# Mutational analysis of a nanobody against a DUF3791 domain-containing protein

Target, a DUF3791 domain-containing protein from Bacteroidales: MSVQRKPDMQHLPPDIDRILLGGRIGIIANAIAGKLDIDSVRALELFYESETCKHLHDKTTGLYLFGDLYIAEEFLQELQKRQ

Starting nanobody, numbered sequentially along the chain: EVQLVESGGGLVQAGDSLRLSCTASGRTLSRYLIAWFRQAPGKEREFVSVIPRYGGRTDYADSVRGRFSISADSAKNTVYLQMNSLKPEDTAVYYCAVYRPRYGSDFYDESAYDHWGQGTQVTVSS

Computed backbone of the complex, before any changes:
Amino acid sequence: MSVQRKPDMQHLPPDIDRILLGGRIGIIANAIAGKLDIDSVRALELFYESETCKHLHDKTTGLYLFGDLYIAEEFLQELQKRQ
Amino acid sequence: EVQLVESGGGLVQAGDSLRLSCTASGRTLSRYLIAWFRQAPGKEREFVSVIPRYGGRTDYADSVRGRFSISADSAKNTVYLQMNSLKPEDTAVYYCAVYRPRYGSDFYDESAYDHWGQGTQVTVSS
Repeated sequence: MSVQRKPDMQHLPPDIDRILLGGRIGIIANAIAGKLDIDSVRALELFYESETCKHLHDKTTGLYLFGDLYIAEEFLQELQKRQ
Repeated sequence: EVQLVESGGGLVQAGDSLRLSCTASGRTLSRYLIAWFRQAPGKEREFVSVIPRYGGRTDYADSVRGRFSISADSAKNTVYLQMNSLKPEDTAVYYCAVYRPRYGSDFYDESAYDHWGQGTQVTVSS
């Protein structure tokens, strides 16, 4: 009798959507860094704390359907309003 | 000054395909989602599909996923809904509408949409 299980690589990531979104946030942060002429780690920190990032994670807003450069521009507009 | 015109509706048989068009005119819609909704007689208007105006990721109602495909042609200011494997329960007036993402809004909710077309009738006979 042969019982075949796939290896532990069948473990699904905890949240595929979060993993894929994490990659997008890196691209978004790099675009922000270029626009603001700051390092990417600082841009990432600013973006993570923003309302734009919060809306990106709230799928009902639909922001996640847009491209990464669009989302970077949304952040830059939010930043302008703080000033 | 945003105007939306749907076209491509008609009478078809179950199993047929049909392509709807939504053409926008007026101001640029670069920060908008374009969605299709539909309303069958005696029913509430329901979400069908969505795409950013100039392309991007898409979403679909479960009832049409795998049968319908939404796409955008930025050069023609047009969004298409390709409807395959049509069923009698797909019979409805199909509307396109525009939505700008904002805090507290929900693109699945018809009340969040700023402008609507006048609709195009799709009738699927058995």

All structures and effects described here were predicted, and none rests on a binding measurement.

## The CDR loops at target L65 and F66

The first step, R57Q + P101L, was inferior by the score to the starting design, which remained the reference. In CDR2, Q57 kept the backbone hydrogen bond and packing with target L65, but left target R24, against which the arginine had rested despite their shared charge. In CDR3, L101 extended the proline's contact with target F66 to L63 and Y70. The pose shifted, so the added contacts may have come at the expense of the overall fit.

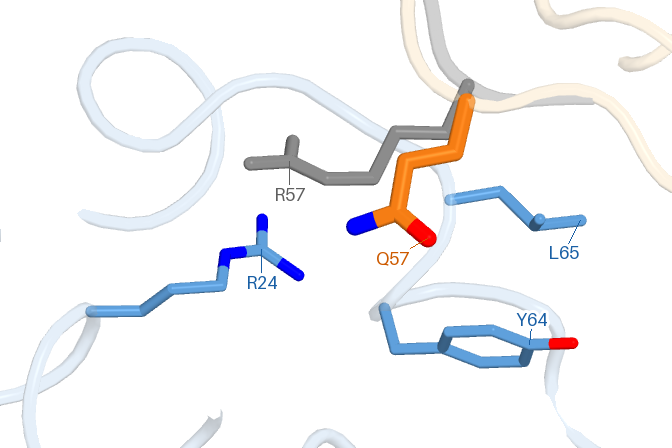
R57Q near target R24, Y64 and L65, with the old side chain gray, the new one orange and target residues blue. These views use one predicted model apiece and draw its polar contacts as dashes; only those that persist from model to model count as bonds in the text.

With L33F + P101A + S105V, predicted affinity was far lower, and no reliable binding mode emerged. Binder L33 in CDR1 had lain against target L65 and F66, and P101 against F66, while S105 only grazed target T60 and T61. Enlarging one hydrophobic contact while shrinking its neighbour may have spoiled the fit around F66.

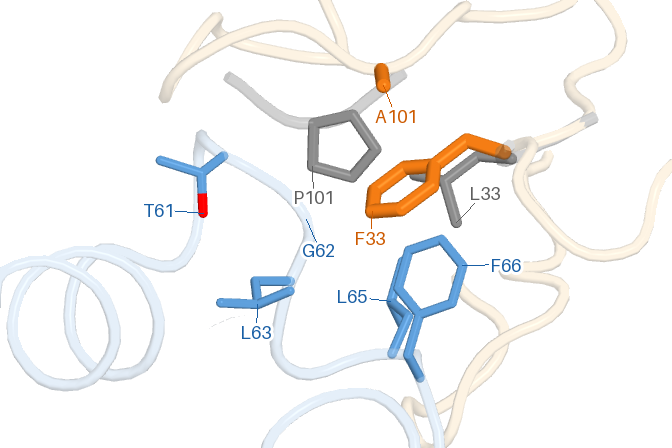
L33F and P101A, overlaid on the earlier pose beside target L65 and F66.

S30L + Y32L + V50Y was also far inferior by the score. The original residues had been marginal contacts: S30 with target F66 and Y70, Y32 with F66, and V50 with L65. The variant could not be placed with confidence, perhaps because these residues supported the loops or left little room for change.

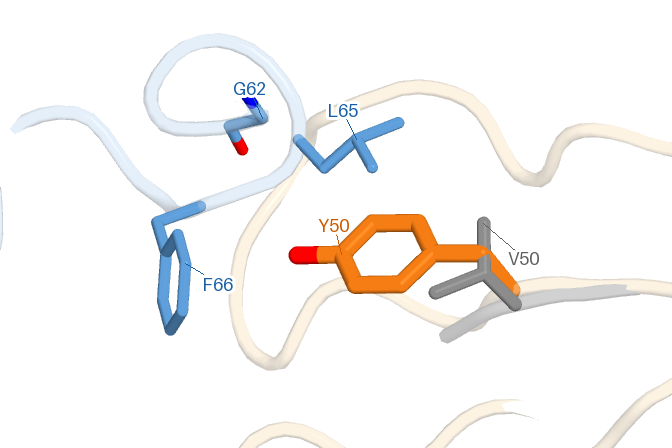
V50Y, overlaid on the earlier pose near target G62, L65 and F66.

Predicted affinity fell sharply with G56V + Y99L + P101K, and the pose became uncertain. Binder G56 had only skirted target L65, but Y99 had packed on target T61 and hydrogen-bonded to its backbone, which a leucine side chain cannot do. Lysine at 101 would also have brought a charge to the aromatic ring of target F66.

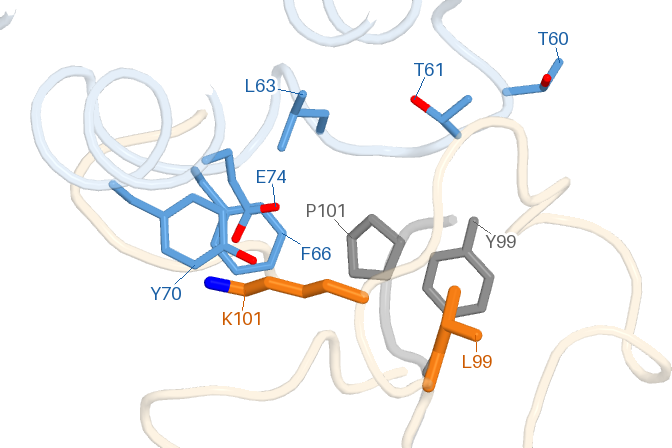
P101K and Y99L, overlaid on the earlier pose near target T61, L63 and F66.

S30R + D59G proved far inferior by the score and yielded no dependable pose. Binder S30 had been peripheral, and D59 in CDR2 had scarcely reached target Y64. Such faint contacts did not explain the loss.

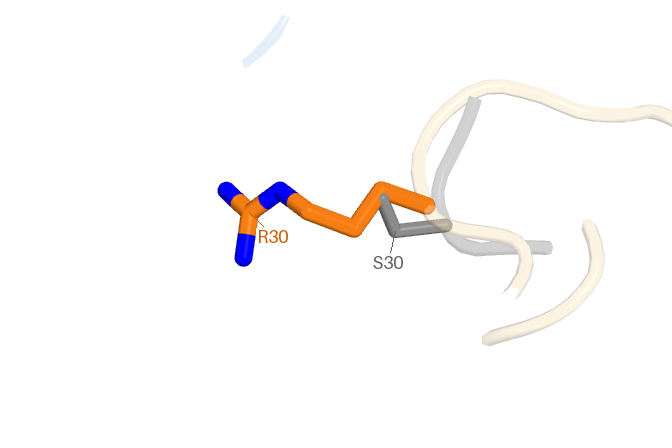
S30R, overlaid on the earlier pose, with no target residue near enough to draw.

The next step, P52S + Y99F, lowered predicted affinity. In CDR2, S52 preserved the proline's packing on target L65 and F66 and added a hydrogen bond to the L65 backbone. F99, lacking the hydroxyl, lost its bond to target T61 and most of its contact there. As the pose moved, binder Y54 met target F66 and Y70, and binder D59 bonded to target Y64, but R57 lost its backbone bond to L65. The new interactions apparently did not repay the old ones.

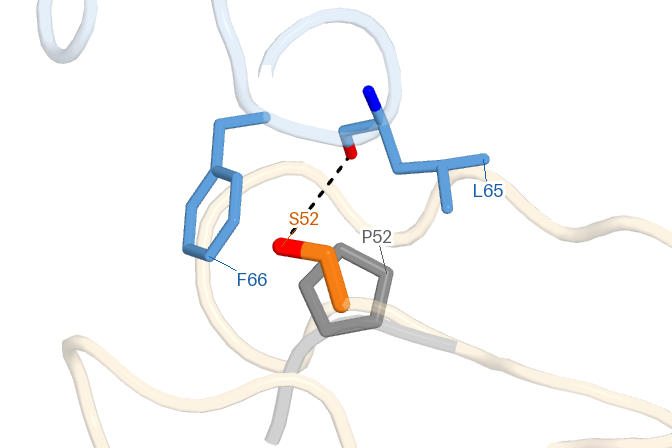
P52S beside target L65 and F66.

## CDR3 along the target T60–L65 loop

D106I + F107Y was superior by the score and became the reference. Like the aspartate, I106 packed on target T60, but offered its methyl group an uncharged, nonpolar partner. Y107 retained the backbone hydrogen bond with T60 and the packing on target T60, G62 and L65. It also packed on target Y64 and hydrogen-bonded to Q10 and Y64, while binder R31 gained contact with target Q77. Adding a hydroxyl to an already seated ring plausibly helped, although the two mutations were not tested separately.

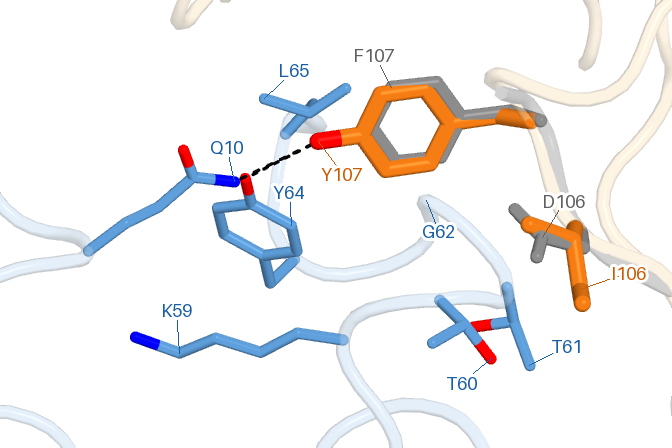
F107Y and D106I with target Q10, T60, G62, Y64 and L65.

## The hydrophobic patch and its edges

Against this new reference, L33F + Y54L + D59T had much lower predicted affinity and no trustworthy pose. Binder Y54 had made no lasting contact and D59 only a faint one with target Y64, whereas L33 had fitted against target G62, L65 and F66. Crowding by phenylalanine was therefore a reasonable, though unproven, explanation.

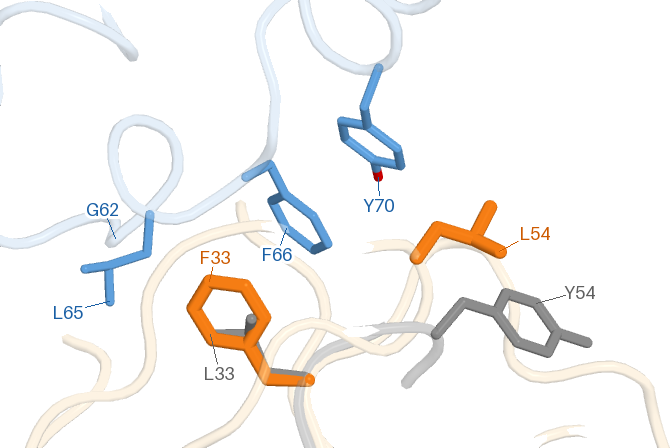
L33F and Y54L near target G62, L65, F66 and Y70.

P52G + R102H was far inferior by the score. G52 gave up the proline's packing on target F66 and only brushed L65, while position 102 remained at the fringe of target T61. Binder V50 and R53 made new contacts with target L65, F66 and G67, and R31 left Q77. Removing the proline ring probably cost both hydrophobic surface and CDR2 rigidity.

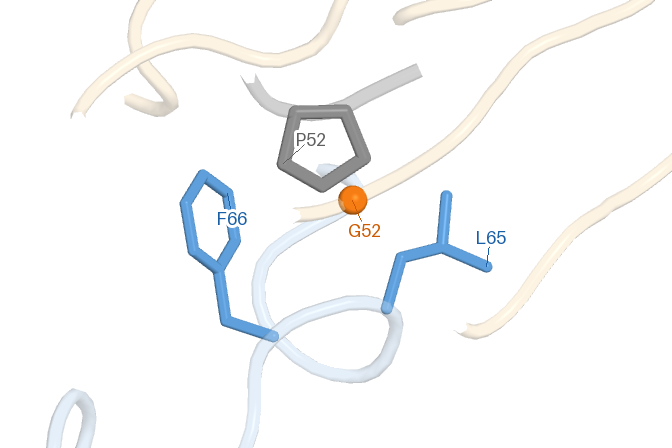
P52G beside target L65 and F66.

For L33K + R57G + Y108F, predicted affinity was again far lower, with no convincing pose. Lysine would have put a charge into the nonpolar site of binder L33, and glycine removed the side chain that had lain on target R24 and L65. Binder Y108, which had rested on target T60, lost only its hydroxyl, seemingly the mildest change.

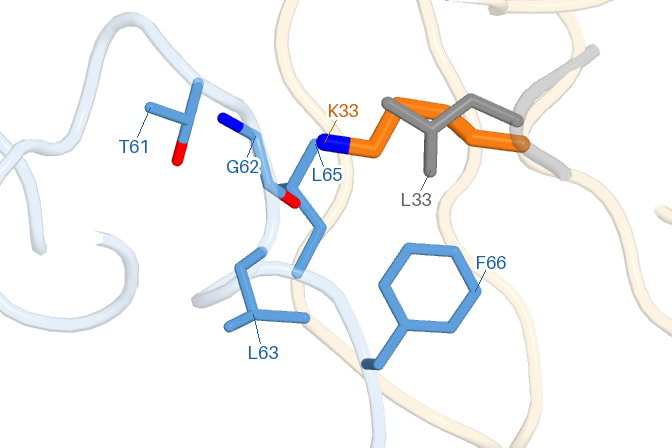
L33K, overlaid on the earlier pose near target G62, L65 and F66.

D59N + P101E was far inferior by the score and left the binding mode unresolved. The amide was a conservative change at the edge of target Y64, but glutamate replaced a proline packed on target L63 and F66. Given the earlier leucine, alanine and lysine variants, this site appeared to favor a compact, rigid, nonpolar residue.

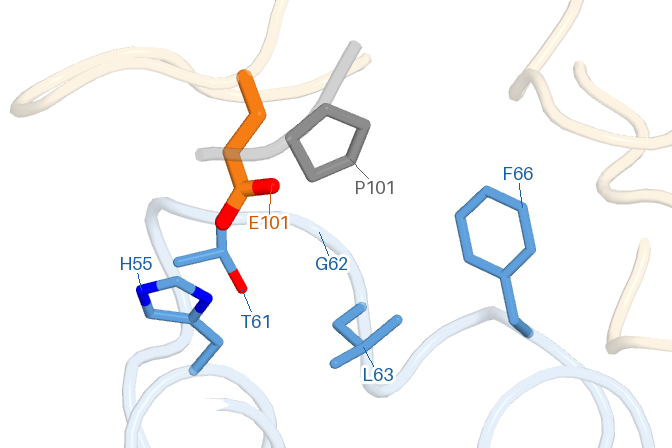
P101E near target T61, L63 and F66.

A large drop in predicted affinity accompanied L33F + P52D + Y99A, for which no pose was credible. Binder L33 and P52 had both covered target L65 and F66, where extra bulk or a carboxylate would likely fit poorly. Alanine also removed the ring and hydroxyl that Y99 had presented to target T61.

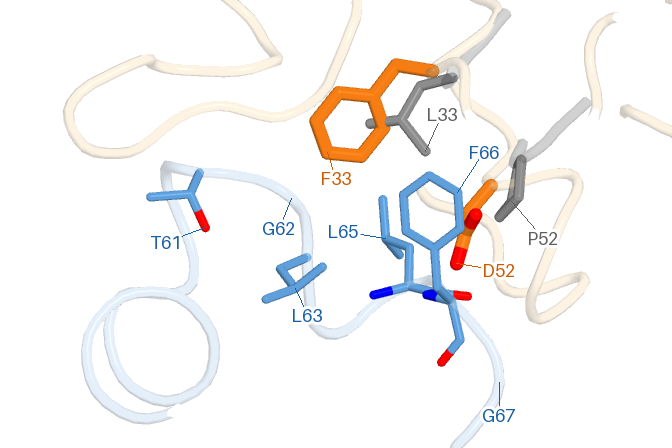
L33F and P52D, overlaid on the earlier pose near target L65 and F66.

## The flanks of CDR3 and CDR2

S105T + Y107L + Y108N was far inferior by the score, and its placement was uncertain. Binder S105 had hardly met target T60 and T61, while Y108 had packed on T60. Leucine at 107 could reproduce neither the tyrosine's hydrogen bonds to target Q10 and Y64 nor its flat packing surface, making it the likeliest cause.

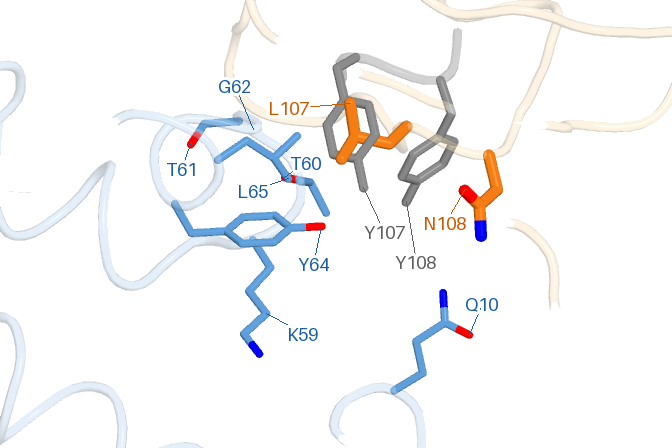
Y107L and Y108N near target Q10, T60, Y64 and L65.

Y54S + Y103E + D114E raised predicted affinity, and all three mutations were carried into the reference. In CDR3, E103 kept the tyrosine's packing on target H55 and formed a salt bridge with K54, although it also approached the like-charged E51. Binder S54 lightly touched target F66 and Y70, position 114 still had no stable contact, and R31 lost target Q77. The salt bridge offered the clearest explanation, but its contribution was not isolated.

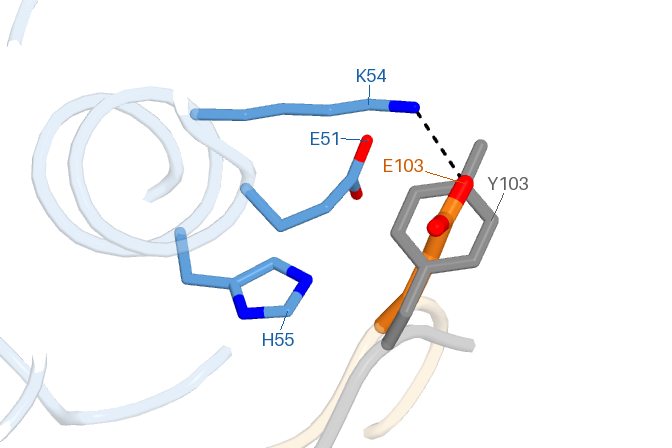
Y103E with target E51, K54 and H55.

S105G + Y108R left predicted affinity essentially unchanged, and the reference was kept. G105 grazed target T60 and T61 as serine had. R108 lost the tyrosine's packing on T60, and binder D62 no longer lay near the like-charged target D8. Either these changes offset each other or neither mattered much.

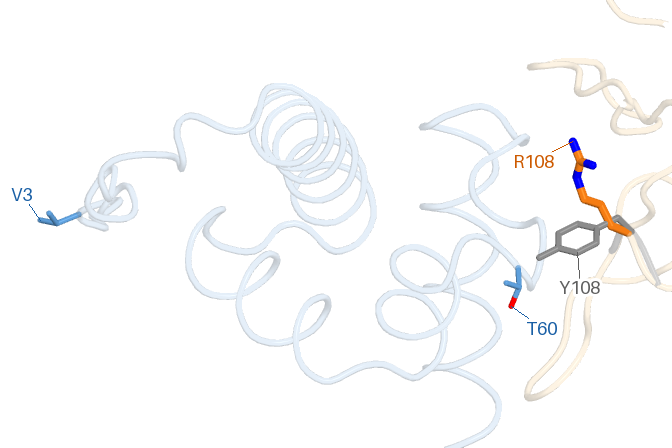
Y108R with target V3 and T60.

V50Y + R57L was far inferior by the score and gave no well-defined pose. Tyrosine again added bulk where binder V50 had just reached target L65. Leucine replaced R57, which had packed on target R24 and L65 and shared a backbone bond with L65. As with glutamine and glycine, removing the apparent repulsion from R24 brought no net gain, possibly because the long side chain's packing mattered more.

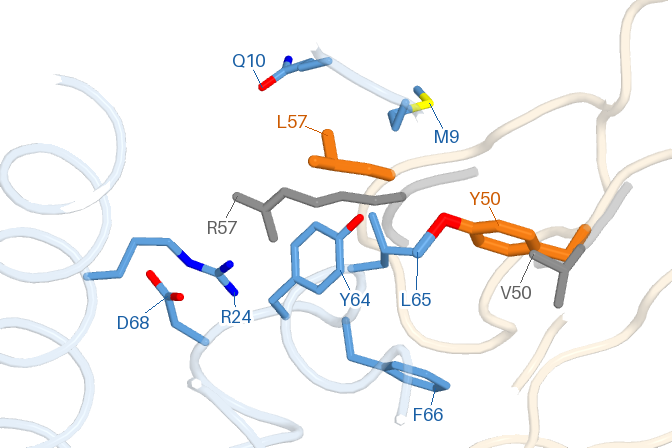
R57L and V50Y near target R24, Y64, L65 and F66.

## What the target favors in a binder

The best design carried Y54S, Y103E, D106I, F107Y and D114E. It was superior to the start by the score, and its interface was predicted with moderate confidence.

Final sequence: EVQLVESGGGLVQAGDSLRLSCTASGRTLSRYLIAWFRQAPGKEREFVSVIPRSGGRTDYADSVRGRFSISADSAKNTVYLQMNSLKPEDTAVYYCAVYRPREGSIYYDESAYEHWGQGTQVTVSS

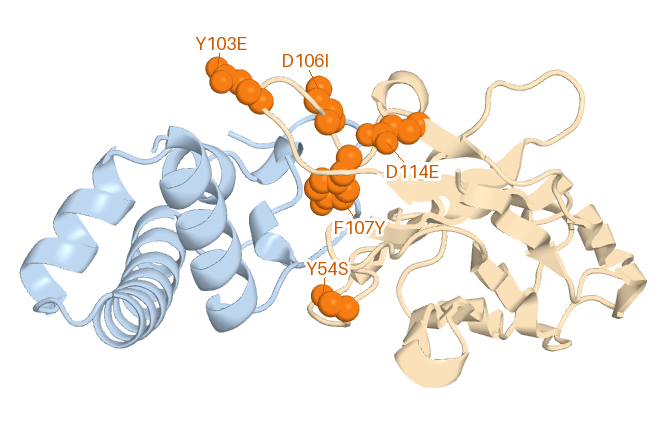
The final complex, with the target pale blue, the binder pale orange and the mutated side chains as orange spheres.

The predictions favored compact nonpolar residues around target L63, L65 and F66, supplied by binder L33, P52 and P101. They favored tyrosines at 99 and 107 to combine packing with hydrogen bonds along target T60–Y64, and a long arginine at 57 across target R24 and L65. The preferred design also placed isoleucine at 106 on target T60 and glutamate at 103 beside target K54. Binder R31, never mutated, packed on target Y70 and formed a salt bridge with E74.

The predictions argued against bulk at binder positions 33 and 50, charge at 33, 52 and 101, and loss of either proline or of the tyrosines at 99 and 107. Because every step combined mutations, these preferences remain inferences. Both predicted gains preserved the hydrophobic centre and added polar interactions around it.